# Reshaping a nanobody against translation initiation factor IF-1

Our target is translation initiation factor IF-1: MVKDEKSKTLFEVEGAVTALLPAAEFRVKLDNEHEIICHVSGKVRRSKIRIIIGDRVLVEMSIYDRNAKKGRIIRRLKGTSDRTISK

Our starting nanobody, numbered sequentially like the target, is: EVQLVESGGGLVQAGGSLRLSCVASGIIVSEVPMAWYRQPPGNERDWVATIVSVFSIYADSVKGRFTVSRDNAKNTLYLQMNSLEPEDTATYYCWDFDNKIWGQGTLVTVSS

The predicted pose of the binder on its target:
Amino acid sequence: MVKDEKSKTLFEVEGAVTALLPAAEFRVKLDNEHEIICHVSGKVRRSKIRIIIGDRVLVEMSIYDRNAKKGRIIRRLKGTSDRTISK
Amino acid sequence: EVQLVESGGGLVQAGGSLRLSCVASGIIVSEVPMAWYRQPPGNERDWVATIVSVFSIYADSVKGRFTVSRDNAKNTLYLQMNSLEPEDTATYYCWDFDNKIWGQGTLVTVSS
């Protein structure tokens, strides 16, 4: 293998939060329609960002999660559910 | 033993298309994370695309032009390359993340 600094073992995908689950977990429907269970990253947790149903999120996943069942929310993205922004 | 054999390279004019194949033995391509890399002449090997589970992920330089896919019946990984540019000239390799195995490579040359 070319060394890890040149390999891509983590990847980022976008999705929308479809449910709030116990223990600060979230169901997220990714843009390819695949659903996963996510926790928030430590950075998102420390920032006191509230994530609600309908929020768009950036999710980090590992290529080694063969079943693609888990992800980590690393950022809340702009969306209509967060606040209304006049255009 | 795991073997990966790339094919489908050749000479193509800019704007053209080419489909690369990577035939695998010793693994099931749908069950392992796999990738395409390329090595331009005189340069380091660069990541092109990864396929894992239901996801396909691409380097920014090829996004929208290249598509990675699998045919499970033929145990083959594909790279469909469209809108080829001279900068795409390279030897293309498939990569098995689990076994850490390269194929022999297939040369793609894009002429202007």

Every structure here is computed, and every statement about binding is a prediction drawn from a modeled interface, not a measurement.

## Mutant 1: F55L/D98N/K100R

We begin with F55L/D98N/K100R, which is predicted to weaken binding sharply. The model no longer places the nanobody reliably. In the parent sequence, F55 in CDR2 nestles among target F11, V13, L30 and M61, and D98 in CDR3 forms a salt bridge with target R66, while K100 has no steady partner. Shrinking that hydrophobic side chain or removing the negative charge could each be costly.

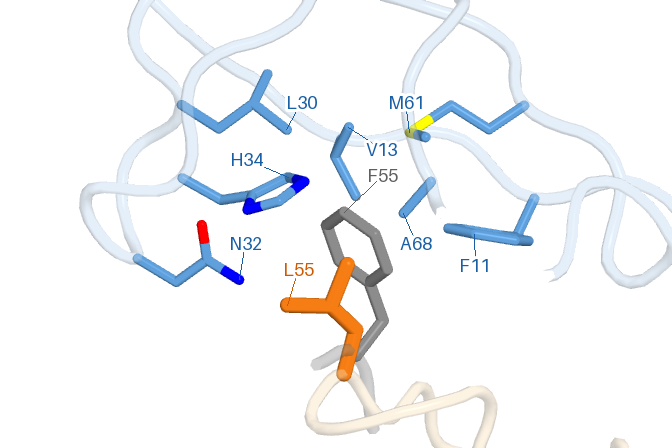
F55L is overlaid on the parent's pose near target F11, V13, L30 and M61, with the old side chain gray, the new one orange and target residues blue. Only one of the repeated predictions is pictured each time, with dashes for its possible hydrogen bonds; the discussion ignores those that don't recur across predictions.

## Mutant 2: P33V/F55Q/I57K

With P33V/F55Q/I57K, predicted binding is greatly reduced, and no dependable complex emerges. P33 in CDR1 normally rests against target I63 and R66, while CDR2's F55 and I57 both cover target F11. Glutamine and lysine probably suit that nonpolar surface poorly, though we cannot separate the replacements.

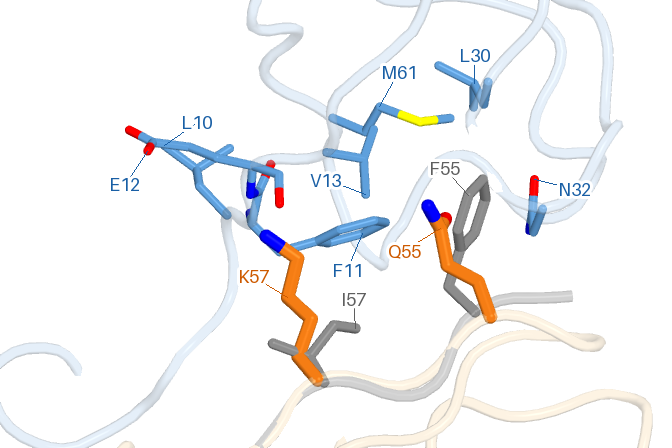
F55Q/I57K is overlaid on the parent's pose beside target F11, V13, L30 and M61.

## Mutant 3: E31W/F97V

E31W/F97V is predicted to bind worse, and its placement is uncertain. The parent's E31, in CDR1, hydrogen-bonds through its backbone to target R66, and F97, in CDR3, leans on target I63. Valine may be too short to reach, or tryptophan may disturb CDR1.

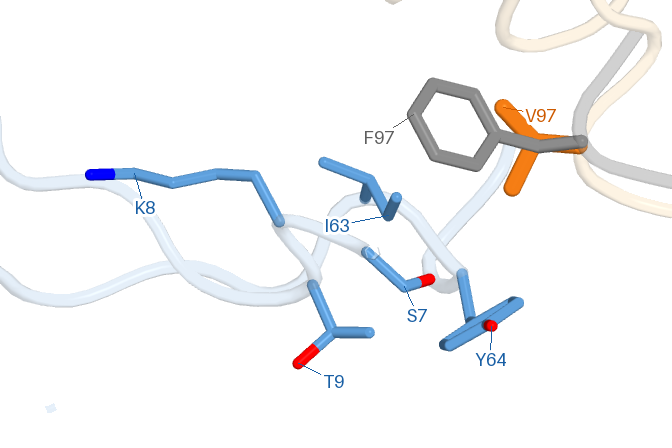
F97V appears with target K8, T9, I63 and Y64.

## Mutant 4: P33A/V54W/F97Y

P33A/V54W/F97Y is predicted to strengthen binding, and it becomes the parent sequence. Look at position 54 in CDR2. Valine meets only target N32 and H34, whereas tryptophan spreads across H34, I36, M61, R66 and K69 and hydrogen-bonds to the R66 backbone. Our Y97 still touches target I63, adding T9 and a hydrogen bond to the K8 backbone, and A33 keeps proline's partners. Around target F11, the binder's W47 and T50 take over from V52 and F55. Either new aromatic could contribute to the gain.

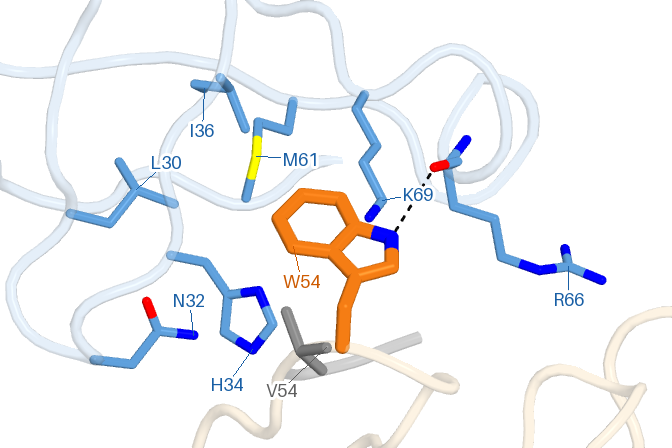
V54W is shown among target H34, I36, M61, R66 and K69.

## Mutant 5: S53A/W54V

Now take S53A/W54V, which is predicted to be harmful. Valine retreats to target N32 and H34, giving up the tryptophan's reach to I36, M61 and R66. Its CDR2 neighbor A53 only grazes target R66 and A68, apparently too little to compensate.

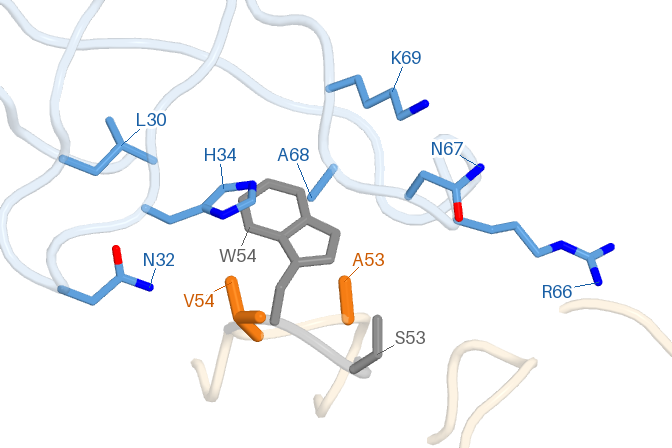
S53A/W54V is drawn with target N32, H34, R66 and A68.

## Mutant 6: T50I/S56L/I57A

For T50I/S56L/I57A, all in CDR2, predicted binding is essentially unchanged, so we keep the parent sequence. I50 contacts target F11 as threonine does, and L56 merely brushes V13 and N32. A57 loosens its hold on target F11, but our F55 regains that contact, so losses and gains may cancel.

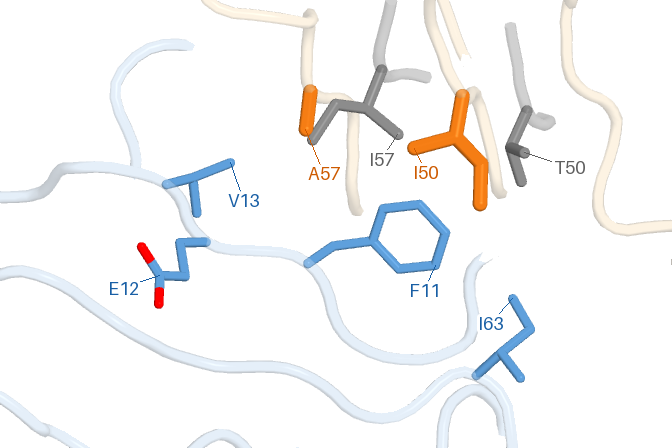
T50I/I57A is shown near target F11, E12, V13 and I63.

## Mutant 7: I57W

I57W alone is predicted to strengthen binding greatly, and we carry it forward. Isoleucine reaches only target F11. Tryptophan covers F11, V13 and M61 and hydrogen-bonds to the backbone of target E12. A broad ring bearing an NH donor seems well matched to hydrophobic strands with an available backbone carbonyl. The gain comes even though our F55 lets go of target M61.

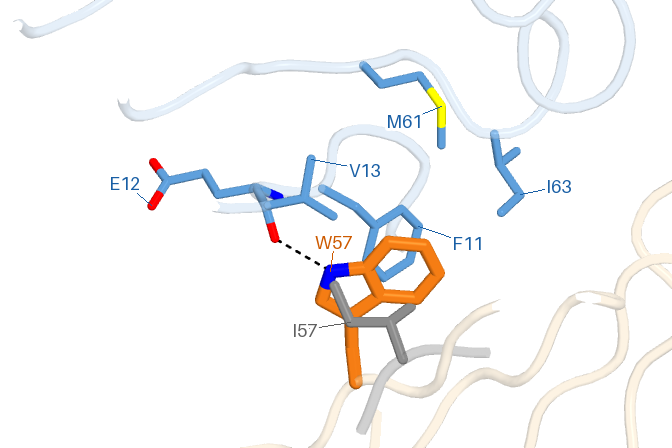
I57W appears beside target F11, E12, V13 and M61.

## Mutant 8: A33R/F55L/Y97L

A33R/F55L/Y97L is predicted to bind far worse, with no trustworthy arrangement of the chains. Arginine replaces a small residue lying against target I63 and R66, risking crowding and charge repulsion. Leucine at 97 cannot make tyrosine's hydrogen bond to target K8, and leucine at 55 alters the contact with V13. Any of these could matter.

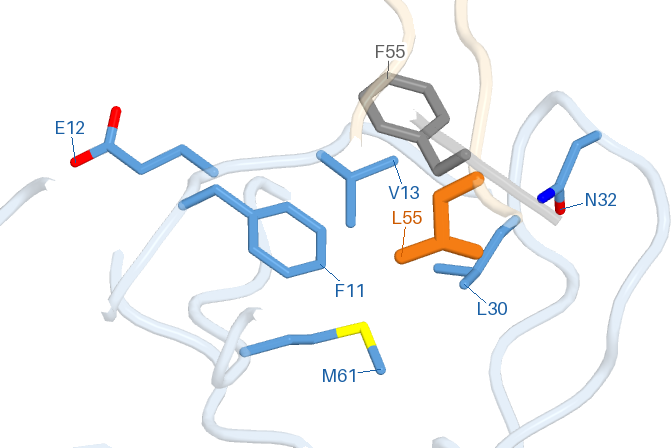
F55L is drawn with target F11, V13, L30 and M61.

## Mutant 9: A33I/F55Y/Y97R

What about A33I/F55Y/Y97R? Predicted binding is severely reduced, and the model cannot settle on a complex. Isoleucine adds bulk against target I63 and R66, tyrosine brings a hydroxyl near V13, and arginine removes the ring beside I63. We cannot tell from this mutant which matters most.

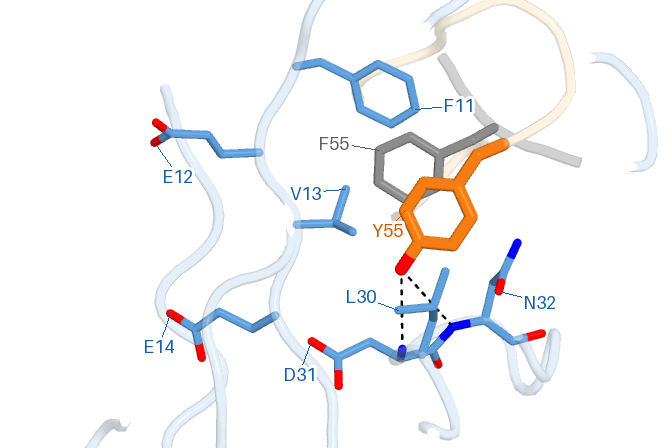
F55Y is shown near target V13, L30 and N32.

## Mutant 10: V32Y/Y97D

V32Y/Y97D is predicted to be very harmful, leaving the binding position unresolved. The parent's V32, in CDR1, hardly meets target R66, so its contacts say little. Aspartate at 97 trades an aromatic ring for a short, charged group, probably a poor neighbor for target I63.

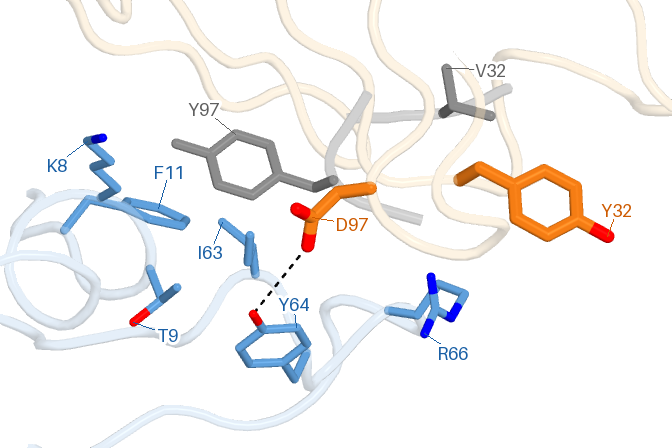
V32Y/Y97D appears with target K8, F11, I63 and R66.

## Mutant 11: S53A/W57I

With S53A/W57I, predicted binding falls steeply. Position 53 has no steady target contact either way. Isoleucine at 57 keeps target F11 but loses V13, M61 and the hydrogen bond to E12. This mirrors mutant 7, pointing to the missing tryptophan.

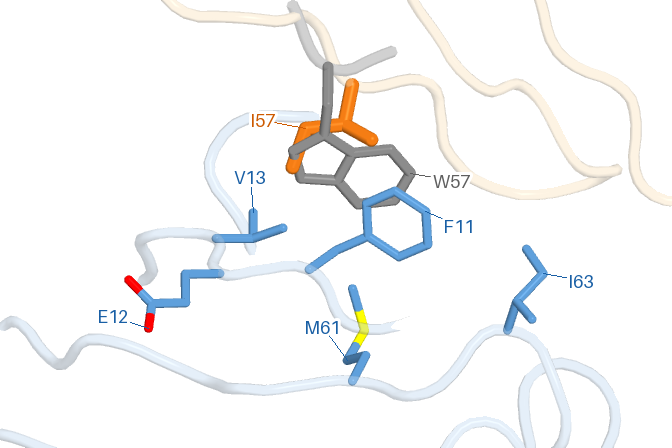
W57I is drawn beside target F11, E12, V13 and M61.

## Mutant 12: Y97R

Y97R by itself is predicted to weaken binding drastically, and the model finds no convincing fit. Tyrosine lies against target I63 and bonds to the K8 backbone. A flexible, positive side chain probably reproduces that geometry poorly, especially with target K8 and R66 nearby. This replacement alone could account for mutant 9.

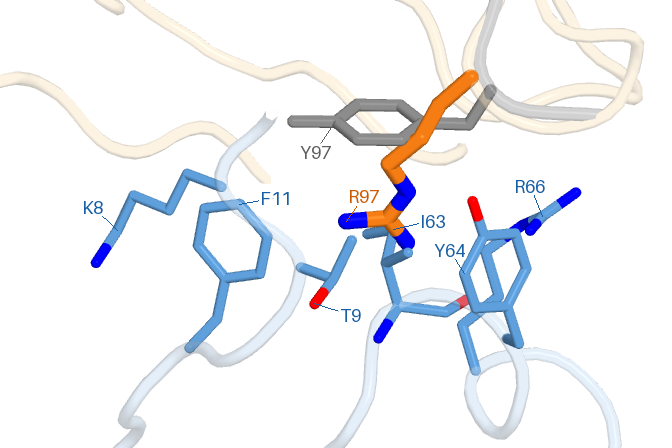
Y97R is overlaid on the parent's pose near target K8, F11, I63 and R66.

## Mutant 13: W54V

The single replacement W54V is predicted to bind worse. Tryptophan here contacts target L30, H34, I36, M61 and R66, while valine retains only H34. Our F55 picks up target H34 and M61 without making up the difference. So W54 helps in its own right, probably by covering surface that valine cannot reach.

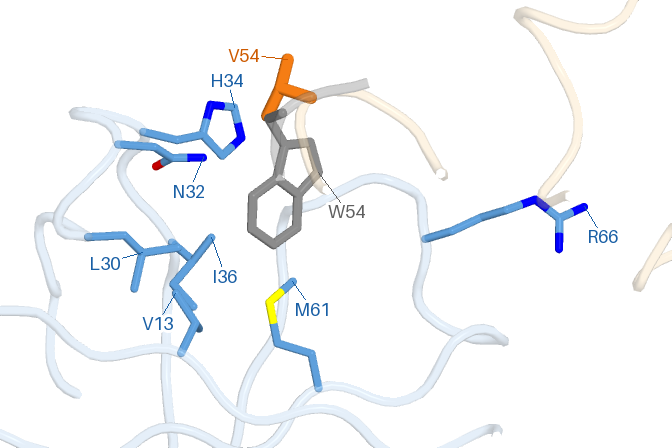
W54V is shown among target L30, H34, I36, M61 and R66.

## Mutant 14: E31D/W57Y

E31D/W57Y is predicted to weaken binding substantially. Either acid at 31 only skims target R66. Tyrosine at 57 still covers target F11 and V13, but misses M61 and the E12 hydrogen bond. That suggests tryptophan's particular size and donor position matter, beyond simply being aromatic.

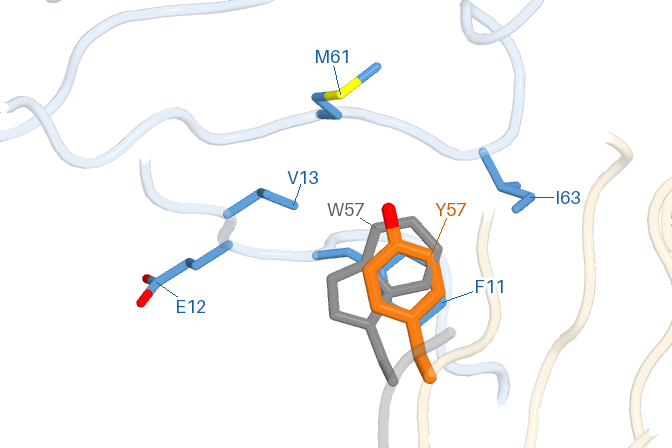
W57Y appears with target F11, E12, V13 and M61.

## Mutant 15: M34L/V52I

With M34L/V52I, predicted binding is improved, and both replacements enter the parent sequence. Position 34, in CDR1, makes no steady target contact before or after. I52, in CDR2, touches target I63 and R66, just as valine does. A snugger fit is conceivable, but the contacts do not explain the gain.

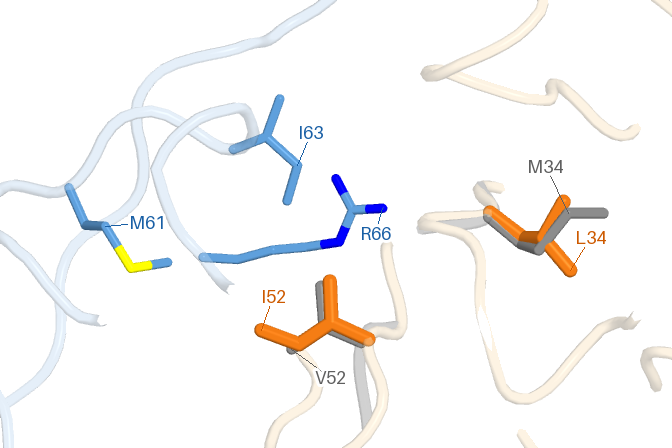
M34L/V52I is drawn with target M61, I63 and R66.

## Mutant 16: E31D/T50A/F55I

E31D/T50A/F55I is predicted to be harmful, so the parent sequence stays. D31 gains a backbone hydrogen bond to target R66, and A50 still meets F11. However, I55 only brushes target V13, where phenylalanine sits firmly. Our W54 also stops packing against target R66, and K100 leaves target D4. Looser packing may outweigh the new bond.

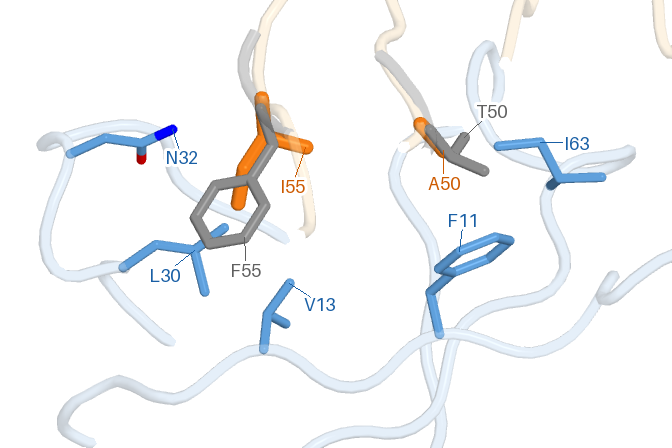
T50A/F55I is shown near target F11, V13, L30 and I63.

## What this target wants

Our best design is mutant 15, carrying P33A/M34L/V52I/V54W/I57W/F97Y. It has a confidently modeled interface and is predicted to bind far better than the start.

Its sequence is: EVQLVESGGGLVQAGGSLRLSCVASGIIVSEVALAWYRQPPGNERDWVATIISWFSWYADSVKGRFTVSRDNAKNTLYLQMNSLEPEDTATYYCWDYDNKIWGQGTLVTVSS

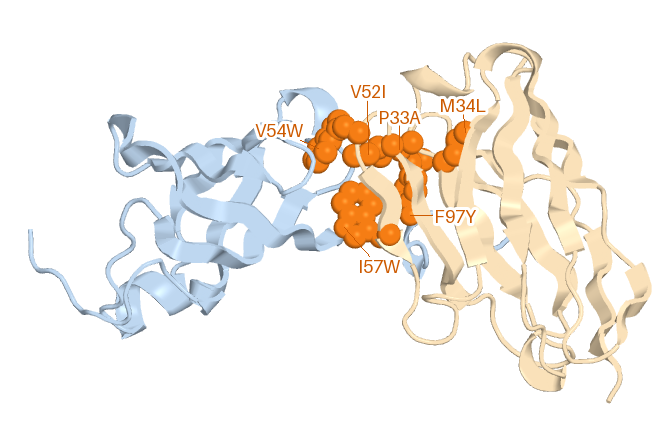
The final complex shows the target in pale blue, the nanobody in pale orange and side chains that differ from the start as orange spheres.

The predictions favor large aromatics that combine hydrophobic packing with hydrogen bonds to the target's backbone. In CDR2, W57 covers target F11, V13 and M61 and bonds to E12, while W54 spans L30, H34, I36, M61 and R66. In CDR3, Y97 lies on target F11 and I63 and bonds to K8. Single replacements support all three positions.

Around them, the evidence is less direct. The predictions favor a small residue at 33 and an aliphatic one at 52, both against target I63 and R66, phenylalanine at 55 against V13, and aspartate at 98 for the R66 salt bridge. Framework residues Y37 and W47, with CDR3's W95 and K100, extend the interface along target D4, S7 and K8.

What should we avoid? The predictions argue most clearly against shrinking either CDR2 tryptophan or putting arginine at 97. Other nonaromatic residues at 97, bulkier ones at 33 and replacements of F55 also accompany predicted losses, though only in combinations, so treat those as cautions.